# A nanobody against a KTSC domain

An exposed leucine sits at the heart of this site, on a greasy helical patch bordered by charged and polar side chains. It belongs to the target, a KTSC domain-containing protein from Methylococcaceae.

Target sequence: METFNEVNEISKLRIVFIETLSRQFIAITGCGIYVYLNPVTINELFNRYLNSSVPINVFARQCVRNVVA

Starting nanobody: QVQLVESGGGLVQAGGSLRLSCAASGSIFRIYFMGWYRQAPGKQRELVAAILTDGITRYADSVKGRFTISRGNAKNTVYLQMNSLSVEDTAVYYCAALARLRGGRPNRGGIKLYWGQGTQVTVSS

Folding the sequences together gives this model.
């Protein structure tokens, strides 16, 4: 069971993840994240990031590459 | 298990500086961030600063421009440089890490916030 502080910090991390992913989409495609992804898919990507061992910027770039490939 | 070992607290005059350090050890699969919380007597514990593996930082508004969090050369080590200290900064400062242990639960339930023992920072006027 998660504590209040853990839930809060994971939520803050999710915000950083979405901001990072949005920056990578703009940098690579010129368009914002919601041109490519819906909120359900974004949550699935965040869960994959949490289960991975890669840094947030690396993961975000991989997501953009996979979408535009 | 994760162990967080803090050092660097103490007594300092207002306007002075202190540098806190924290090292995390144990069976760690991944640290998402490390950072510092503080708790003054009679107040709730509040986030002071945090740093992600990529170097992305976050600060409480009350410390922006005065405090700097950084990663050390040693693995899983962070520093908090505290400048222009005032009596309002007097608190117990706790190192914290949001982390997943090796062999833990695979999903969000495996992510825990781990705490150090705390180090007292006292700022005298």
């Amino acid at each position: 069971m998660e504590t209040f502080n853990e839930v809060n910090e994971i939520s803050k991390l999710r915000i950083v993840f979405i901001e990072t992913l949005s920056r990578q989409f703009i940098a690579i495609t010129g368009c914002g994240i919601y041109v490519y992804l819906n909120p359900v898919t974004i949550n699935e990507l965040f869960n994959r990031y949490l289960n991975s061992s890669v840094p947030i910027n690396v993961f975000a770039r991989q997501c953009v590459r996979n979408v535009v490939a | 298990q994760v162990q967080l070992v803090e050092s660097g607290g103490g007594l300092v005059q207002a306007g002075g500086s202190l540098r806190l350090s924290c090292a995390a050890s144990g069976s760690i699969f991944r640290i998402y961030f490390m950072g510092w919380y503080r708790q003054a007597p009679g107040k709730q514990r509040e986030l002071v600063a945090a740093i992600l593996t990529d170097g992305i930082t976050r600060y409480a508004d009350s410390v922006k421009g005065r405090f700097t969090i950084s990663r050390g050369n040693a693995k899983n080590t962070v520093y908090l440089q505290m400048n222009s200290l005032s009596v309002e900064d007097t608190a117990v400062y706790y190192c914290a890490a949001l982390a997943r242990l090796r062999g833990g639960r695979p999903n969000r339930g495996g992510i825990k916030l781990y705490w150090g023992q705390g180090t007292q920072v006292t700022v005298s006027s």

All structures and changes in binding described here are computed, and none has been checked by experiment. Numbering runs sequentially along each chain, without an antibody scheme. Edits are always to the binder, and each mutant is compared with the working design, the best so far.

## CDR1 and CDR2 against the target's helices

Q: Binder Tyr32 lies against target Leu13, Tyr49 and Leu50, Phe33 against target Glu9, and Arg58 against target Lys12, while Arg108 grazes the site. Should I expect Y32L, F33Y, R58N and R108P together to boost binding?

A: No, expect a large decline. The mutant cannot be placed reliably on the target, so no contact explains the loss.

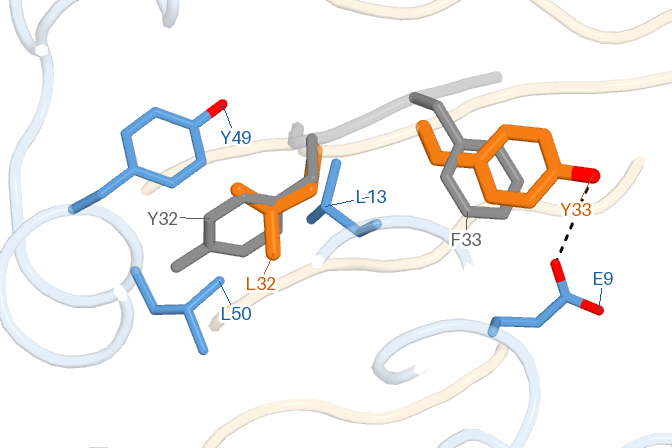
Y32L and F33Y are shown with old side chains in gray, new ones in orange, and target Glu9, Leu13, Tyr49 and Leu50 in blue. Only one of the repeated predictions is pictured each time, with dashes for its possible hydrogen bonds; only those that persist from model to model count as bonds in the text.

Q: Asp54 in CDR2 hydrogen-bonds to the side chain and backbone of target Asn57. Does D54N show enhanced affinity over the working design?

A: No, predicted affinity is diminished. Asn54 still touches Asn57 but loses those bonds, perhaps because an amide accepts hydrogen bonds less well than a carboxylate.

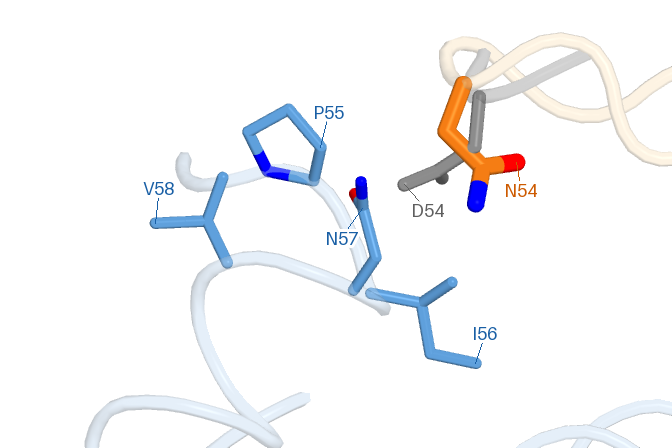
D54N appears beside target Pro55, Ile56, Asn57 and Val58.

Q: Binder Tyr32 also hydrogen-bonds to the backbone of target Leu50. In CDR3, Asn107 brushes target Asn51, and Arg108 skims the patch around target Ile10 and Leu50. Is binding enhanced by Y32F, N107G and R108Y?

A: Yes, predicted binding is enhanced, and this becomes the working design. Phe32 keeps the ring contacts without the hydrogen bond, the Gly107 backbone bonds to Asn51, and Tyr108 rests on Ile10 and Leu50. Covering that hydrophobic patch plausibly helps, though no edit is isolated.

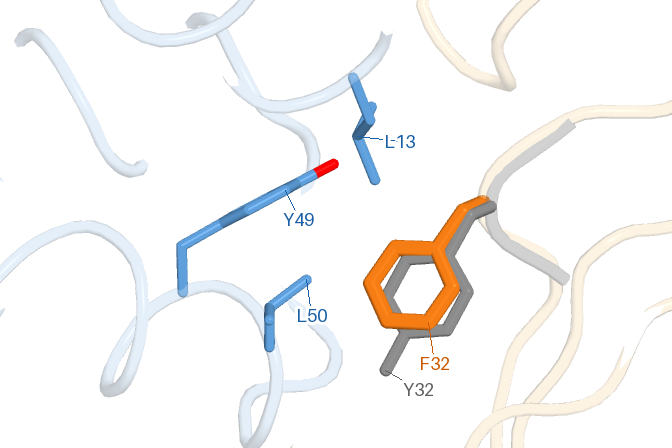
Y32F faces target Leu13, Tyr49 and Leu50.

Q: Phe33 in CDR1 rests on target Glu9. Is binding diminished in the F33R mutant?

A: Yes, predicted binding is greatly diminished. Arg33 forms a salt bridge with Glu9 but also presses against the positive target Lys12, and binder Asp54 loses its bonds to target Asn57. Repulsion and lost bonds probably outweigh the new bridge.

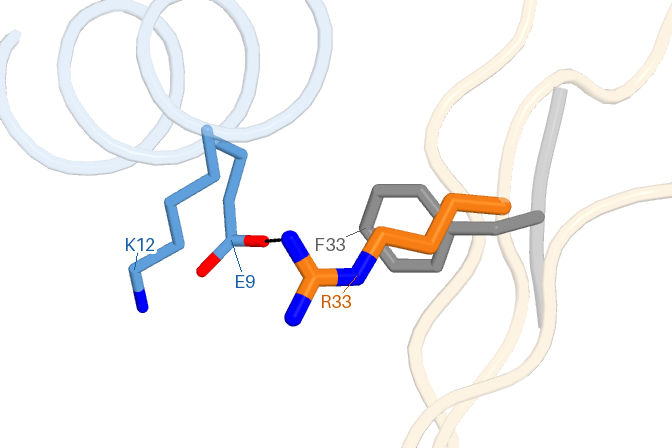
F33R is shown with target Glu9 and Lys12.

Q: Thr53 in CDR2 makes no lasting contact with the target. Which word fits binding by T53P: stronger or weaker?

A: Stronger, by prediction, and T53P is carried forward. Pro53 makes no lasting contact either, but neighbouring Asp54 trades a hydrogen bond to target Asn57 for one to the backbone of target Ile56. Proline restricts the backbone and may hold the loop in a useful shape.

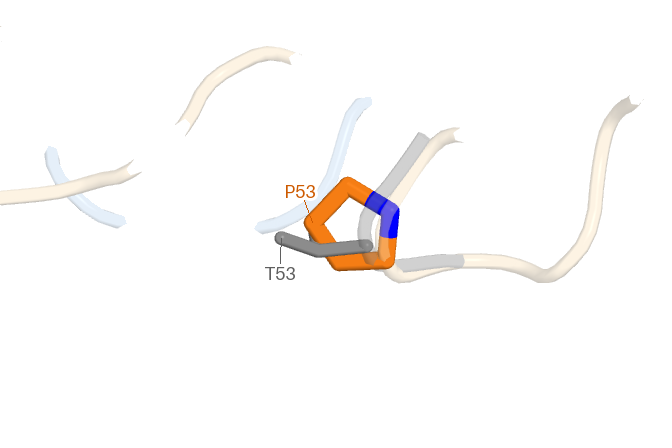
T53P is shown with no target residue near enough to draw.

Q: Binder Phe32 sits on target Leu13, Tyr49 and Leu50. Binder Arg58 now touches target Val16 and pairs with Glu19, while binder Leu98 meets target Glu9. Should I expect F32Q, R58M and L98F to boost binding?

A: No, expect a steep decline, with no dependable bound structure. Polar glutamine may suit the greasy patch poorly, but the other edits could share the blame.

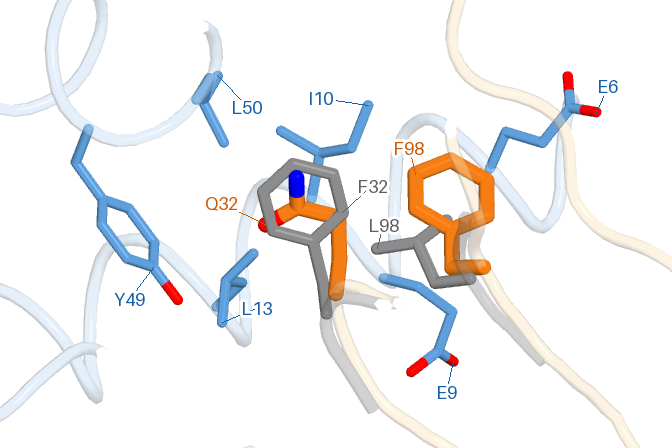
F32Q and L98F are laid onto the earlier design's pose, near target Glu9, Leu13, Tyr49 and Leu50.

## CDR3 and the hydrophobic centre

Q: Gly109 in CDR3 has no stable partner on the target. Does G109R show enhanced affinity over the working design?

A: No, computed affinity is comparable, and the edit is not kept. Arg109 finds no stable partner either, which probably explains the indifference.

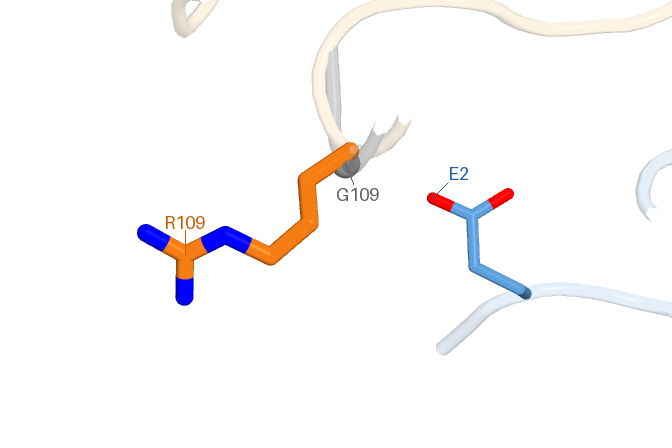
G109R is shown with target Glu2.

Q: Binder Phe32 and Tyr108 share target Leu50, with Tyr108 also covering target Ile10. Binder Phe33 and Lys112 touch target Glu9 and Glu6, respectively. Is binding enhanced by F32W, F33R, Y108W and K112R?

A: No, modelled binding is much diminished. Trp32 and Arg112 keep the old contacts, but Trp108 loses Leu50. Arg33 again pairs with Glu9 close to target Lys12, and is a likely culprit given its effect alone.

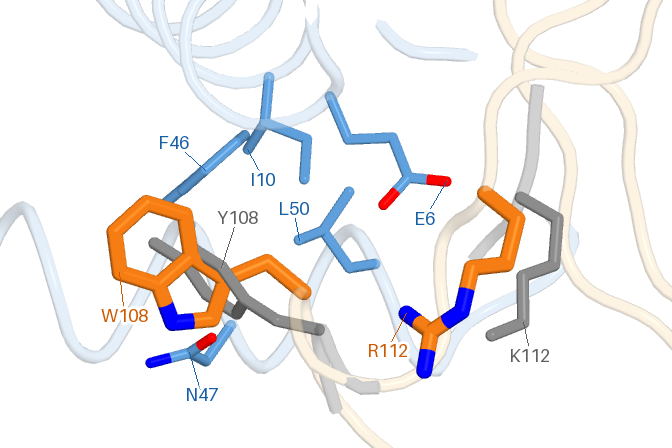
Y108W and K112R appear with target Glu6, Ile10 and Leu50.

Q: Binder Phe29 touches target Ser53, binder Phe32 and Tyr108 cover the hydrophobic centre, and binder Leu113 holds target Glu6. Is binding diminished by F29T, F32L, Y108R and L113G?

A: Yes, predicted binding falls sharply, and no clear docking emerges. Removing so much nonpolar surface at once may be the cause.

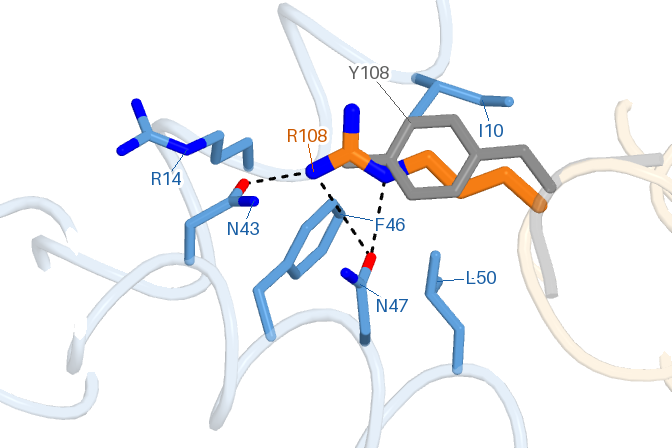
Y108R is shown among target Ile10, Arg14, Phe46, Asn47 and Leu50.

Q: Binder Phe33 touches target Glu9, Arg58 reaches target Val16 and Glu19, and Ile111 covers target Ile10 and Leu50. Binder Leu101 has no regular contact. Which word fits binding after F33I, R58D, L101E and I111L: stronger or weaker?

A: Stronger, as computed, and all four edits join the working design. Ile33 touches target Leu13 as well as Glu9, and Asp58 forms a salt bridge with target Lys12. Leu111 keeps the old contacts, and Glu101 stays unengaged. Added packing and charge pairing are plausible reasons, though their shares cannot be separated.

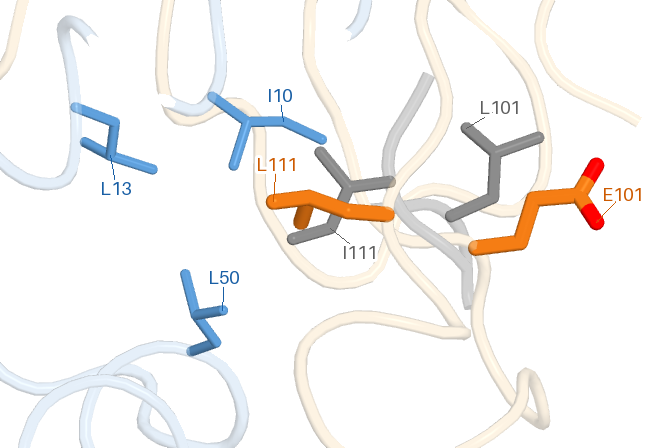
I111L and L101E appear with target Ile10, Leu13 and Leu50.

Q: Binder Asp54 hydrogen-bonds to target Asn57, and Leu98 now nestles against target Glu9, Ile10 and Leu13. Binder Pro106 grazes target Asn51, to which the Gly107 backbone bonds. Should I expect D54Q, L98F, P106N and G107W to boost binding?

A: No, expect a large decline. Gln54 still bonds to Asn57 and Phe98 adds target Glu6, but Asn106 and Trp107 let go of Asn51. Binder Tyr108 also loses its backbone bond to target Asn47, suggesting a disturbed CDR3 shape.

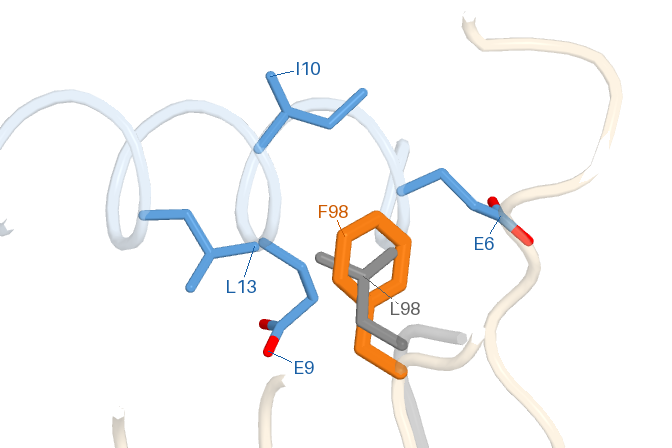
L98F faces target Glu6, Glu9, Ile10 and Leu13.

## The base of CDR3 and the CDR1 rim

Q: Binder Leu113 lies along target Asn5, Glu6 and Glu9, and its backbone hydrogen-bonds to Glu6. Does L113P show enhanced affinity over the working design?

A: No, predicted affinity is far lower, and the binding mode is uncertain. Proline has no backbone NH to donate, so it may break the bond to Glu6 or distort the loop's base.

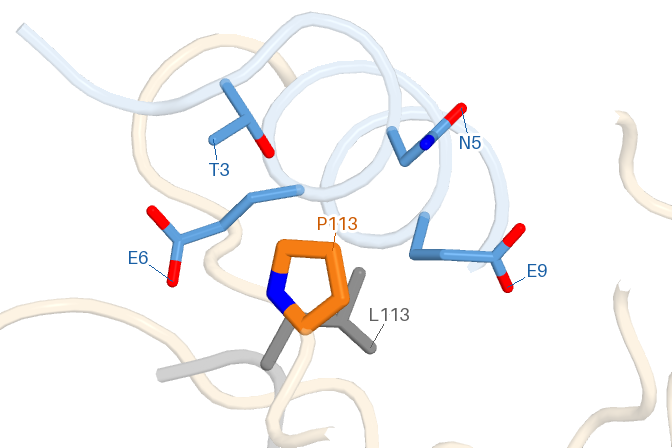
L113P is laid onto the earlier design's pose beside target Thr3, Asn5, Glu6 and Glu9.

Q: Binder Phe29 spans target Asn51, Ser52 and Ser53. Binder Ile33 and Leu98 share target Glu9 and Leu13, and Lys112 brushes target Glu6. Is binding enhanced by F29T, I33R, L98W and K112R?

A: No, it is predicted to be greatly diminished, with no trustworthy placement. Arg33 may again meet target Lys12, and tryptophan may crowd the centre, but no contacts confirm this.

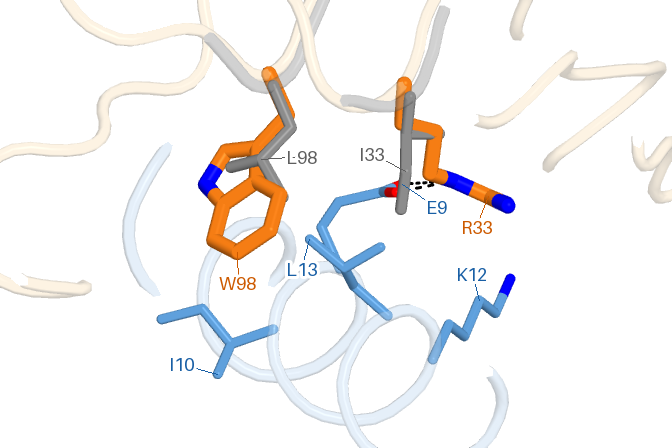
L98W and I33R appear with target Glu9, Ile10, Lys12 and Leu13.

Q: Binder Ile56 rests on target Val16, Phe29 covers the rim around target Ser52, and Lys112 only just reaches target Glu6. Is binding diminished by F29M, I56T and K112I?

A: Yes, computed binding is severely diminished, and no convincing complex forms. Losing the flat ring, or putting polar threonine against valine, could be responsible.

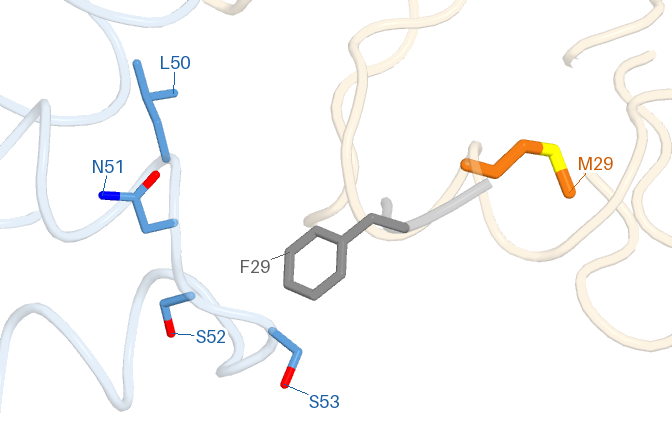
F29M is laid onto the earlier design's pose near target Leu50, Asn51, Ser52 and Ser53.

Q: Leu111 in CDR3 fits against target Ile10 and Leu50. Which word fits binding by L111F: stronger or weaker?

A: Much weaker, by prediction. Phe111 touches the same residues, but binder Phe29, Ile33 and Tyr37 lose target Asn51, Leu13 and Asn5, respectively. Since isoleucine and leucine both fit here, the larger ring may wedge the surfaces apart.

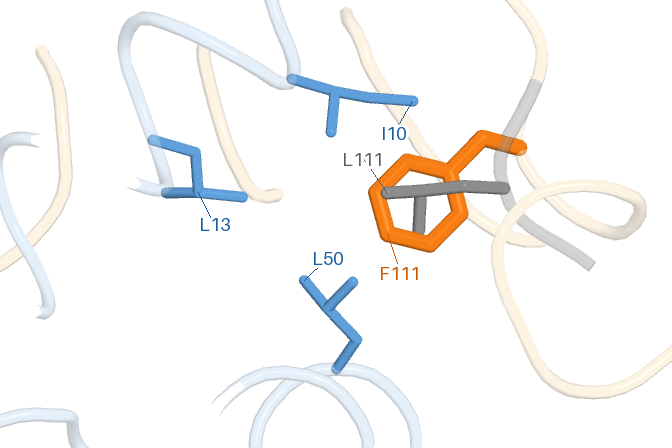
L111F faces target Ile10, Leu13 and Leu50.

Q: Binder Arg30 hydrogen-bonds to target Tyr49 and the backbones of Ser52 and Val54. Binder Leu98 and Tyr108 both touch target Ile10, and Lys112 skims target Glu6. Should I expect R30I, L98Y, Y108L and K112S to boost binding?

A: No, expect a large decline. Ile30 retains only a contact with target Ser53. Tyr98 bonds to the Glu6 backbone but leaves target Leu13, Leu108 shifts to target Leu50, and Ser112 disengages. Isoleucine cannot replace arginine's hydrogen bonds, which probably contributes.

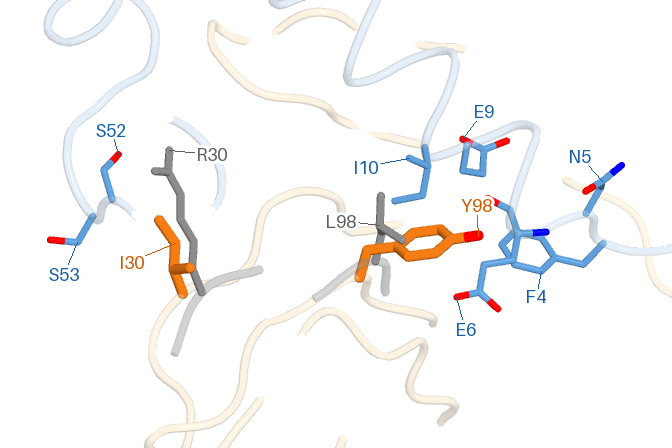
L98Y and R30I appear with target Glu6, Glu9, Ile10, Ser52 and Ser53.

Q: Binder Phe29 covers the serine rim, Leu52 touches target Lys12 and Val16, Asp58 pairs with that lysine, and Leu113 lies by target Glu6 and Glu9. Does the mutant with F29S, L52Q, D58W and L113D show enhanced affinity?

A: No, modelled affinity is far lower, and its position is unresolved. Trp58 cannot make the salt bridge, and Asp113 would face acidic neighbours; either might add to the cost of lost packing.

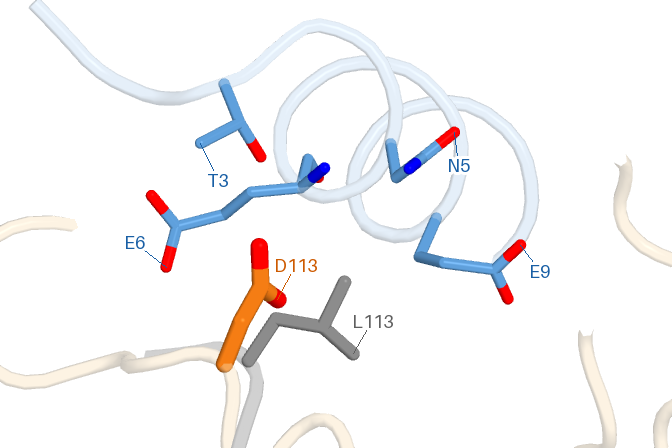
L113D is laid onto the earlier design's pose beside target Asn5, Glu6 and Glu9.

Q: Binder Ile33 touches target Glu9 and Leu13, and binder Ile56 meets target Val16. Binder Tyr108 engages target Ile10 and Asn47, while Lys112 grazes target Glu6. Is binding enhanced by I33Y, I56V, Y108R and K112S?

A: No, predicted binding is much diminished. Val56 and Ser112 change little. Tyr33 hydrogen-bonds to Glu9 but leaves Leu13, and Arg108 pairs with target Glu2 but loses Asn47. Binder Leu111 also loses target Leu50, so the new polar links apparently fail to repay a poorer fit.

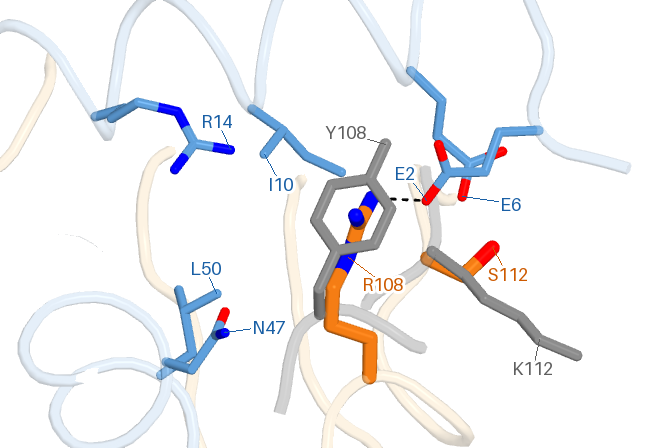
Y108R and K112S appear with target Glu2, Glu6, Ile10 and Asn47.

Q: Binder Phe29 and Arg30 grip the target's loop around Ser53. Binder Arg100 bonds to the backbone of target Leu50, and Gly107 to target Asn51. Is binding diminished by F29T, R30T, R100S and G107L?

A: Yes, a large loss is predicted, with no reliable bound arrangement. Threonine and serine are probably too short to reach the arginines' partners, though no single edit can be blamed.

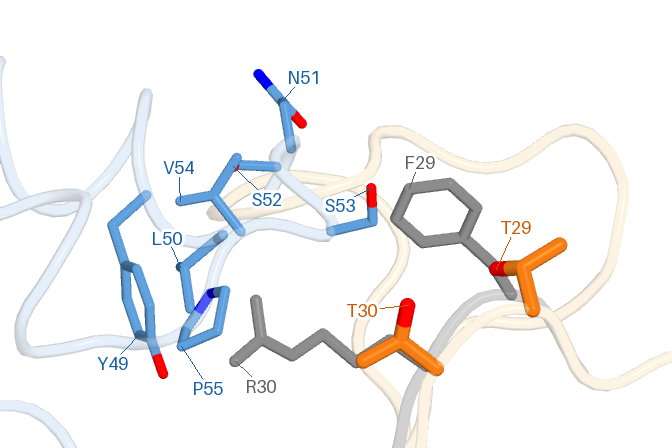
R30T and F29T are laid onto the earlier design's pose along target Tyr49 to Pro55.

## The whole interface

The best design carries Y32F, F33I, T53P, R58D, L101E, N107G, R108Y and I111L. It is predicted to bind far better than the start, with a confidently modelled interface.

Final sequence: QVQLVESGGGLVQAGGSLRLSCAASGSIFRIFIMGWYRQAPGKQRELVAAILPDGITDYADSVKGRFTISRGNAKNTVYLQMNSLSVEDTAVYYCAALARERGGRPGYGGLKLYWGQGTQVTVSS

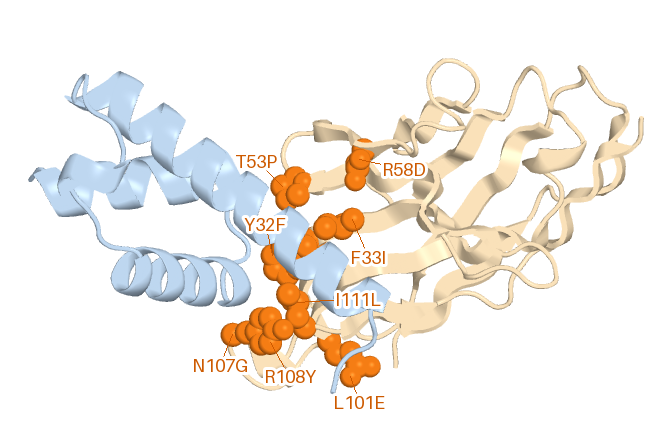
The final complex shows the target in pale blue and the binder in pale orange, with changed side chains as orange spheres.

The predictions favor close nonpolar cover of target Ile10, Leu13, Tyr49 and Leu50, using rings at binder positions 32 and 108 and aliphatic side chains at 33, 98 and 111. Binder Leu52 and Ile56 extend that cover to target Val16, with proline favored at 53.

Around this centre, they favor binder Phe29 and Arg30 on the serine loop, Asp54 at target Asn57, Asp58 opposite target Lys12, and backbone hydrogen bonds from binder Gly107 and Leu113. Many of these preferences rest on grouped edits and are tentative.

Single edits give the clearest predicted warnings: avoid arginine at binder position 33, asparagine at 54, phenylalanine at 111 and proline at 113.